# Editing a helical minibinder against a DUF2934 protein

The target is a DUF2934 domain-containing protein from Alphaproteobacteria, possibly just one domain of it: MSKVIEDAKQALAHLKAGGYSLGAEWEHAHALCQDHEGEQIHDRIHALCHRIEGDIGNAAYWDRRGNQRSPEIPFEEEAALLEAQL

The starting binder has 94 residues: SKAELEAKQLAARIALRTAYDKVIMLKGFAEDAREDGDDEAAEELFEQVKEELERVKELKAEHGALDPDDIELTEFVSKFIEKAEEFIKDFAAN

In silico complex, binder last:
Amino acid sequence: MSKVIEDAKQALAHLKAGGYSLGAEWEHAHALCQDHEGEQIHDRIHALCHRIEGDIGNAAYWDRRGNQRSPEIPFEEEAALLEAQL
Amino acid sequence: SKAELEAKQLAARIALRTAYDKVIMLKGFAEDAREDGDDEAAEELFEQVKEELERVKELKAEHGALDPDDIELTEFVSKFIEKAEEFIKDFAAN
Repeated sequence: MSKVIEDAKQALAHLKAGGYSLGAEWEHAHALCQDHEGEQIHDRIHALCHRIEGDIGNAAYWDRRGNQRSPEIPFEEEAALLEAQL
Repeated sequence: SKAELEAKQLAARIALRTAYDKVIMLKGFAEDAREDGDDEAAEELFEQVKEELERVKELKAEHGALDPDDIELTEFVSKFIEKAEEFIKDFAAN
């Protein structure tokens, strides 16, 4: 399993463990995505991080880099869809 | 207390990484504006890139004081600042 895929799974697991809210788990997930800037799945998870944060402008930027439309669904459902892409 | 220090350290990391992302976003918008021929918007966004980069430097120093053992984040941000300085030089030259 590639480092990109492993870290994406780990980032999503951190977000889930943190209850999709700001905090230490969110920070770990966010940092993993920053380390993999440019990988499509990480850019999409990165956008989710900023949606959780409430920074809609930044979230839209990472959605564009991740080649997706901005989701308008609950965070847990968005995370499940991202996990399915792995 | 230890809990208070850890909370301050977490807040500093979040602020620093968020400022990092804002520089990336502003850089992208400045590049887009220049490609579109909107020189006024490009210049305004370029000034915002420089301002936010100075904020990244300040937050890096604050993080380093609060959490000197976090070498990994400090080095990560240092490399980013170098790349952002190169962008600023290149953007100003063109």

The site is mostly helical. One stretch of the target, from Gly23 to Glu37, includes Trp26, Glu27, His30 and Gln34. Another includes His46, His50, Glu53, Asn58, Tyr61 and Trp62. All structures and binding effects here come from computation, not measurement. Each mutant is built on the best design so far and compared with it.

## D21S/I24V

Binder Asp21 and Ile24, both in helix 1, are exchanged for smaller residues. The starting design cannot be placed reliably on the target, so neither has known partners. This mutant is predicted to bind more loosely. Its placement is also uncertain, leaving no contacts to explain why.

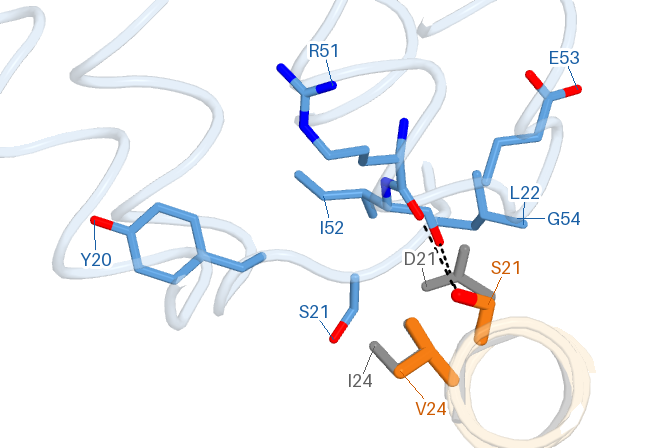
D21S/I24V near target Arg51, Ile52 and Glu53, with the old binder overlaid on the new placement; old side chains are gray, new ones orange and target residues blue. Dashes in these pictures mark polar contacts in a single prediction; the description keeps to bonds found in a majority of the models.

## R17L/D21E

In helix 1, Arg17 gives up its charge and Asp21 is lengthened, again with no known partners. Applied to the starting design, the pair disfavors predicted binding. No dependable complex emerges, and the two effects cannot be separated.

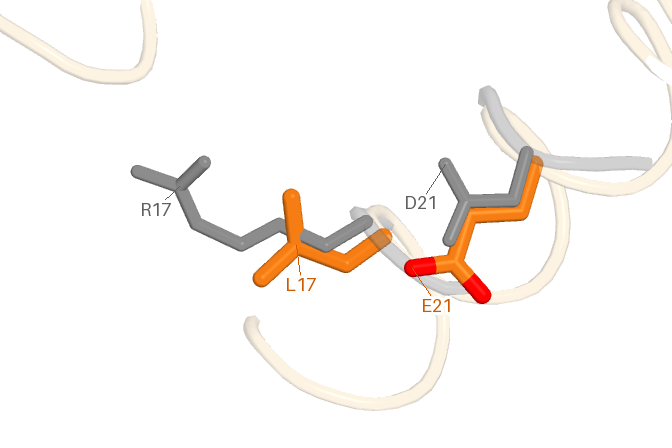
R17L/D21E, with the old binder overlaid on the new placement and no target residue close enough to draw.

## M25I

Flexible Met25, in the same unplaced helix, becomes a stiffer, branched isoleucine. The M25I form is expected to grip the target less tightly. Shape or reach may matter here, but the model is too uncertain to say.

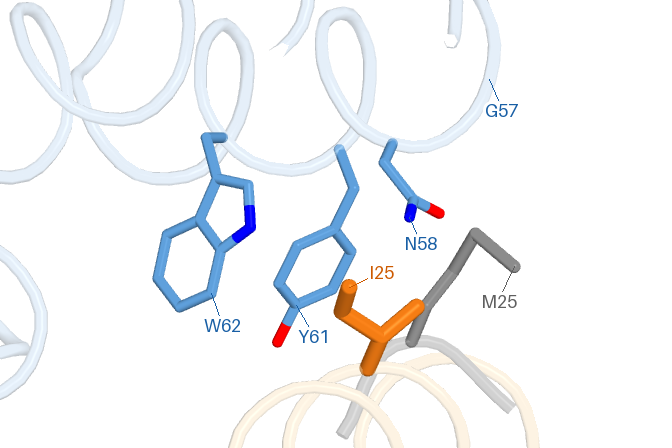
M25I with target Gly57, Asn58, Tyr61 and Trp62.

## I14W/M25H

Rings replace Ile14 and Met25 in helix 1, whose contacts are still undefined. Following these edits, the complex shows impaired binding in the prediction. The binder again finds no settled position, so the cause is unknown.

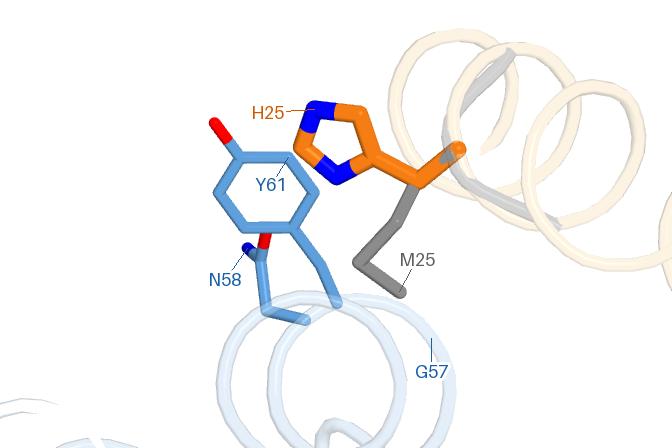
M25H near target Gly57, Asn58 and Tyr61, with the old binder overlaid on the new placement.

## F80K

Phe80, in binder helix 3 and with no assigned partner, becomes a charged lysine. The mutant is predicted to bind more tightly, and F80K is carried forward. The binder now has a definable position on the target, although Lys80 makes no consistent contact. Removing a hydrophobic ring may discourage competing arrangements, but the contacts do not establish that.

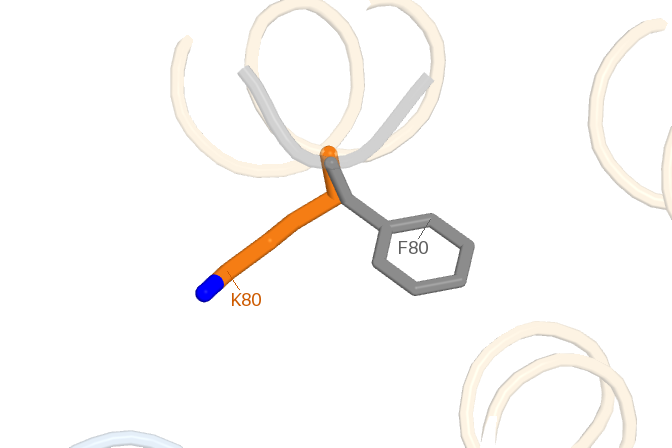
F80K, with no target residue close enough to draw.

## Y20V/D21G

Binder Tyr20 only brushes target Gln34 and Glu37. Its neighbor Asp21 hydrogen-bonds to target His30, Gln34, His46 and His50, and lies against His50. Applied to the best design so far, Y20V/D21G strongly disfavors modelled binding. The defined placement is lost. Stripping away Asp21's network is the likelier cause, though this pair alone cannot show it.

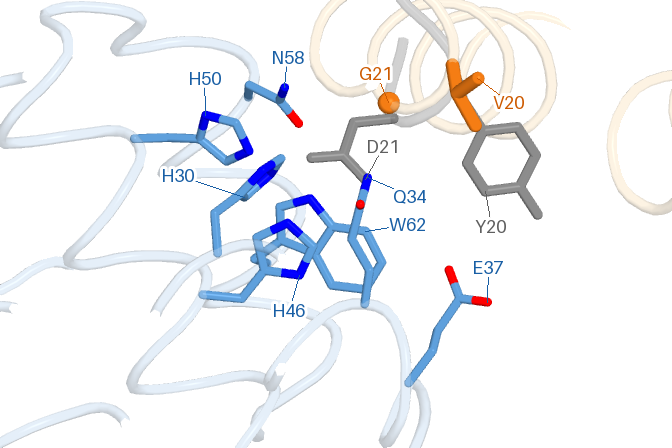
Y20V/D21G with target His30, Gln34, Glu37, His46 and His50.

## K27G

Lys27 sits in binder helix 1 without a lasting target partner. The K27G form is predicted to grip more tightly and is kept. Gly27 makes no steady contact either, and the only new feature is that binder Asp21 lies near the like-charged target Glu37. Glycine usually costs helix stability, and the contacts leave this gain unexplained.

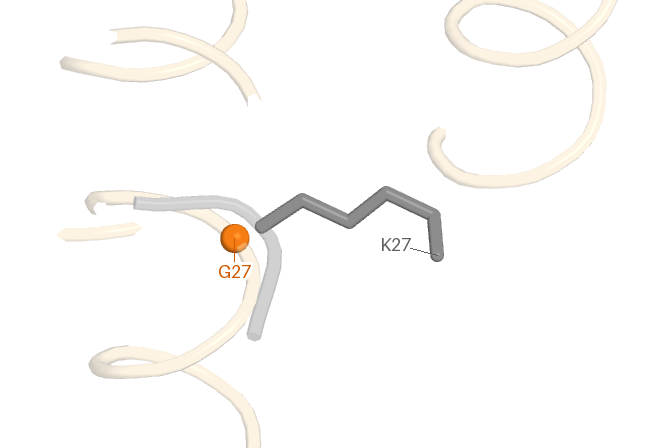
K27G, with no target residue near enough to show.

## A19G

Ala19, also in helix 1, has no regular contact with the target. Following A19G, the complex shows improved computed binding, and the edit is retained. Gly19 likewise has no partner, but binder Thr18 now rests against target Trp26. Losing the methyl group may let the helix settle a little differently.

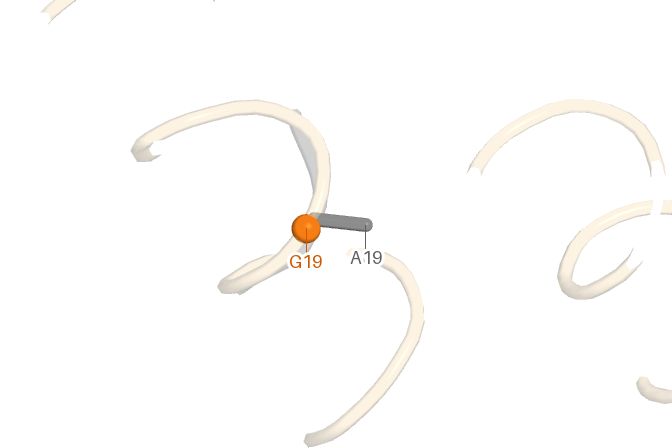
A19G, with no target residue within drawing range.

## D21S

Binder Asp21, which bonds to the three target histidines and Gln34 despite nearby Glu37, is now changed alone. With serine there, the binder is predicted to bind far more loosely. Ser21 hydrogen-bonds to target His50, Asn58 and Trp62, giving up His30, Gln34 and His46. A short, neutral hydroxyl apparently cannot replace a carboxylate that accepts bonds from several directions, even though it removes the like-charge pairing.

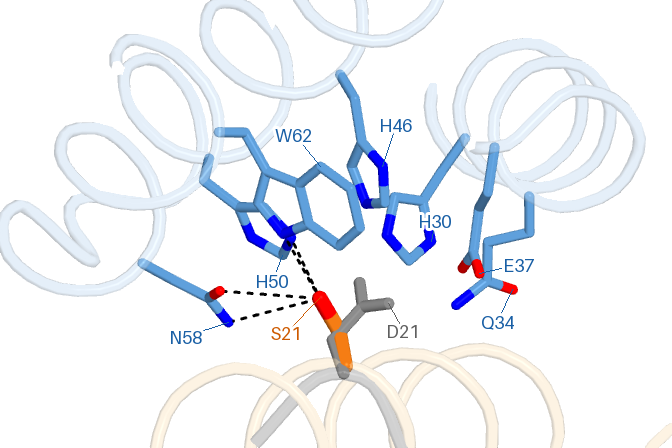
D21S with target His30, Gln34, His46, His50, Asn58 and Trp62.

## I24Q

Binder Ile24 lies against the rings of target Tyr61 and Trp62. Applied to the best design so far, I24Q is about neutral for predicted binding and is not adopted. Gln24 stays against Trp62, loses Tyr61 and hydrogen-bonds to target Glu37. In helix 3, binder Phe76 meets Gln34 and Lys80 forms a salt bridge with Glu37. These gains may simply offset the lost hydrophobic packing.

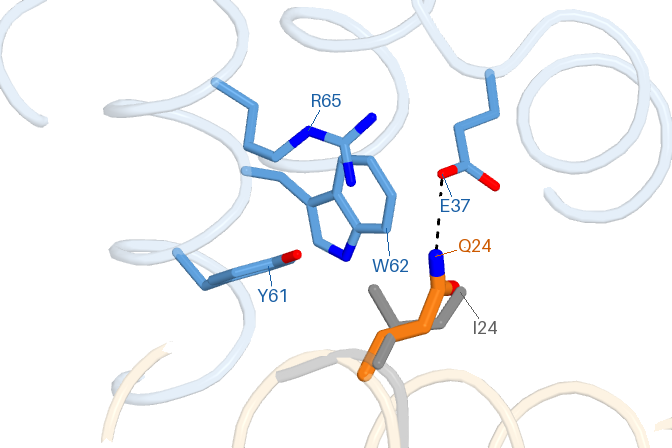
I24Q with target Glu37, Tyr61, Trp62 and Arg65.

## T18V/I24Q

The same glutamine is paired with an edit to binder Thr18, which leans on target Trp26. The T18V/I24Q form is expected to grip less tightly. Val18 still meets Trp26, the contacts seen with I24Q recur, and binder Arg17 gains a salt bridge to target Asp35. Since I24Q alone is neutral, valine seems to be the liability in this combination, though the contacts do not show why.

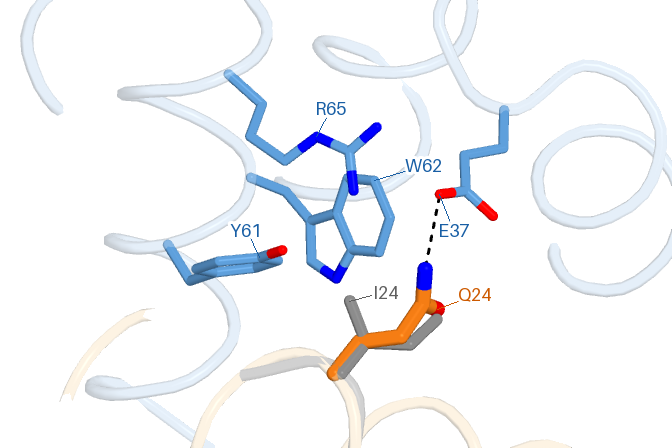
The I24Q edit of this pair, with target Glu37, Tyr61, Trp62 and Arg65.

## D32Y/K80I

Binder Asp32, in helix 1, forms a salt bridge with target Arg64, while Lys80 just grazes target Glu37. Following D32Y/K80I, the complex shows severely impaired binding in the model. Tyr32 lies against target Tyr61 and Arg64, Ile80 has no steady partner, and binder Tyr20 meets Gln34. The added packing probably fails to repay the loss of two charges near oppositely charged target residues, but either edit could dominate.

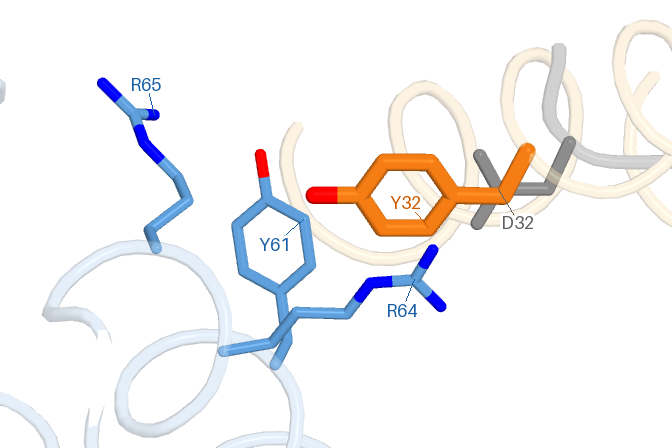
D32Y with target Tyr61, Arg64 and Arg65.

## D21H

Histidine replaces binder Asp21 amid its bonds to target His30, Gln34, His46 and His50. This mutant is predicted to bind much more loosely and can no longer be placed reliably. A bulkier ring with no negative charge probably fits badly among the target's own histidines. Together with D21S, this points to a specific need for the small carboxylate.

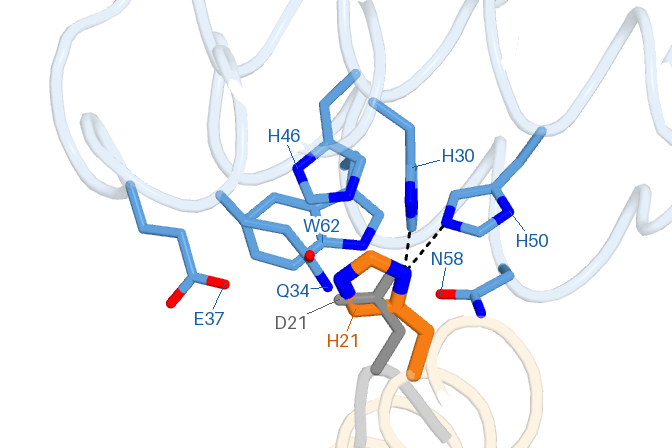
D21H with target His30, Gln34, His46 and His50.

## T18V/Y20V

Binder Thr18 contacts target Trp26, while Tyr20 skims Gln34 and Glu37. Applied to the best design so far, T18V/Y20V favors predicted binding, and both edits are carried forward. Val18 lightly touches target Trp26, His30 and Glu53, and Val20 brushes only Gln34. Binder Arg17 and Lys80 gain salt bridges to Asp35 and Glu37, respectively, and Phe76 packs against Gln34.

Removing the tyrosine ring may make room for helix 3, although neither edit is tested alone. The result also supports reading the earlier Y20V/D21G loss as mainly a loss of Asp21.

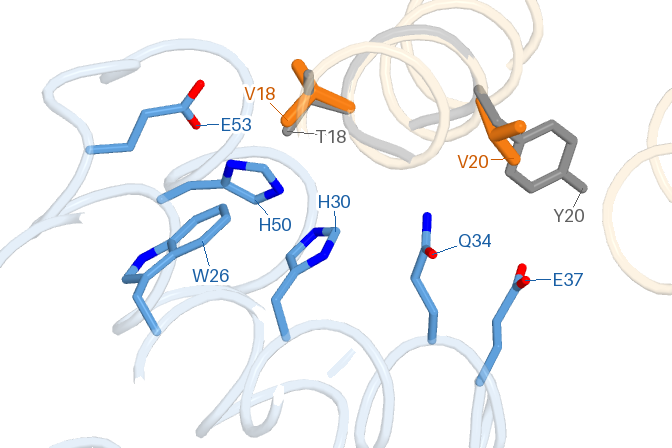
T18V/Y20V with target Trp26, His30, Gln34, Glu37 and Glu53.

## A3E/V18A

Ala3, at the start of binder helix 1, has no stable target contact, and Val18 sits lightly against Trp26, His30 and Glu53. The A3E/V18A form is predicted to grip far less tightly. Neither new residue holds a contact, and binder Leu10, Arg13 and Ile14 lose their packing on target Gly23, Glu27 and Trp26, respectively. Alanine may be too small to support this end of the interface, though Glu3 could contribute.

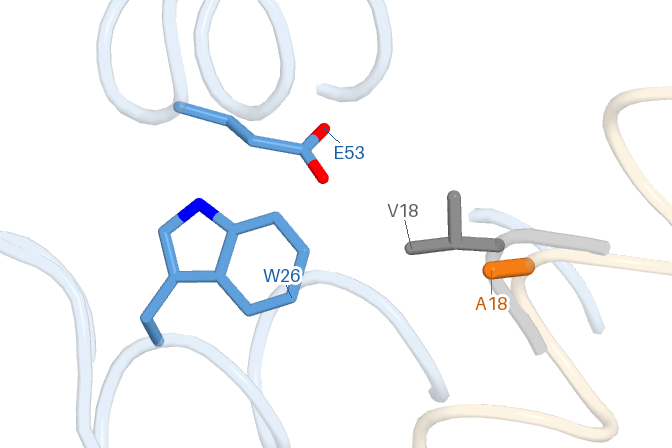
V18A with target Trp26 and Glu53.

## I14Q

Binder Ile14 nestles against target Trp26 and Glu27. Following I14Q, the complex shows greatly impaired computed binding. Gln14 reaches the same residues, but binder Leu10 leaves Gly23, and Arg13 loses both its packing and its salt bridge with Glu27. A branched hydrophobic side chain beside the indole seems to seat the neighboring helical turns in a way that flexible, polar glutamine does not.

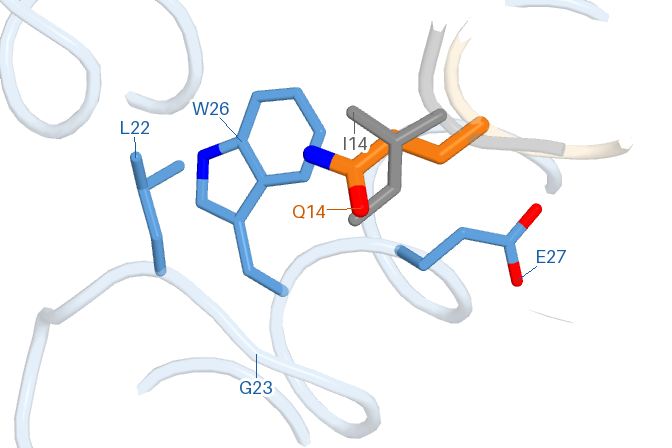
I14Q with target Leu22, Gly23, Trp26 and Glu27.

## V18I/I24Q

Binder Val18 makes only glancing contact with target Trp26, His30 and Glu53, and Ile24 lies on Tyr61 and Trp62. The double mutant is predicted to bind more tightly, and both edits are kept. Ile18 packs against Trp26 and Glu53, Gln24 hydrogen-bonds to Glu37 and Tyr61, and binder Ile14 now reaches Gly23. Binder Arg13 loses its packing on Glu27, and Arg17 its bridge to Asp35.

Isoleucine's extra carbon plausibly fills space beside Trp26. I24Q was neutral earlier, but on a different background, so the credit stays with the pair.

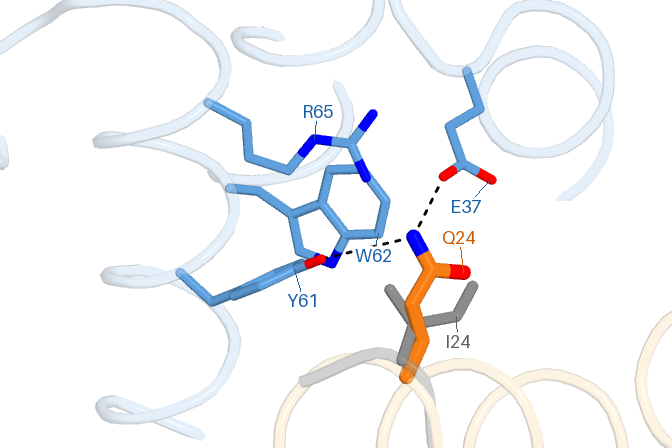
I24Q, made here alongside V18I, with target Glu37, Tyr61, Trp62 and Arg65.

## I18V/M25S

Binder Ile18 rests on target Trp26 and Glu53, and Met25 stretches across Gly57, Asn58 and Tyr61. Applied to the best design so far, I18V/M25S disfavors predicted binding. Val18 keeps both partners, while Ser25 hydrogen-bonds to Asn58 and touches Tyr61. Binder Lys22 gains a salt bridge to target Asp55, Gln24 packs on Tyr61, and Phe29 meets Gly57. These additions apparently do not make up for the lost hydrophobic bulk, though the two edits cannot be weighed separately.

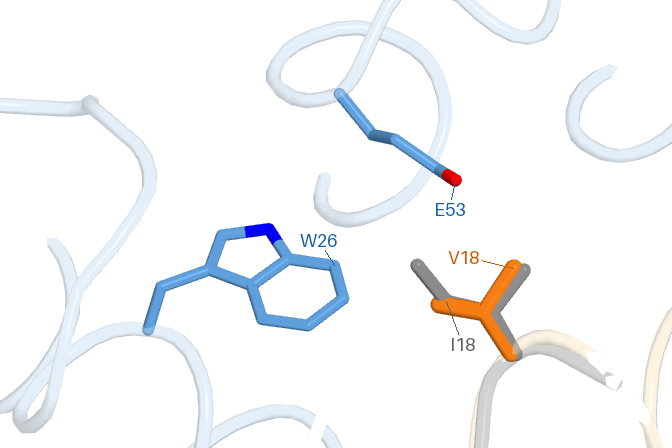
I18V with target Trp26 and Glu53.

## The final design

The best design overall is the one made by V18I/I24Q. It differs from the start by T18I/A19G/Y20V/I24Q/K27G/F80K, has a confidently modelled interface, and is predicted to bind far better.

Its sequence is: SKAELEAKQLAARIALRIGVDKVQMLGGFAEDAREDGDDEAAEELFEQVKEELERVKELKAEHGALDPDDIELTEFVSKKIEKAEEFIKDFAAN

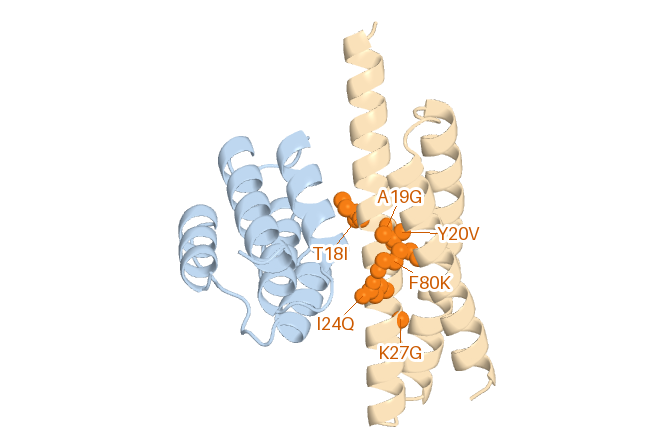
The final complex, with the target pale blue, the binder pale orange and the side chains that differ from the start as orange spheres.

## What this target wants

The predictions favor a long helix with hydrophobic packing on either side of a polar center. That center is binder Asp21, bonded to target His30, Gln34, His46 and His50. To one side, binder Leu10, Ile14 and Ile18 cover the surface around target Gly23 and Trp26, while Arg13 and Arg17 form salt bridges with Glu27. To the other, binder Met25 and Phe29 pack against target Tyr61, and position 24 accepts isoleucine or a hydrogen-bonding glutamine. Helix 3 adds Phe76 against target Gln34 and Lys80 paired with Glu37. Small residues are favored at binder positions 19 and 27, for unclear reasons, and valine suits position 20 in the company of an aliphatic residue at 18.

The predictions argue most clearly against replacing Asp21 or making position 14 polar. With less certainty, since the edits came in pairs, they also discourage shrinking position 18 and removing the charges at 32 and 80. No replacement tried for Met25 is favored, and extra contacts alone are a poor guide to predicted binding.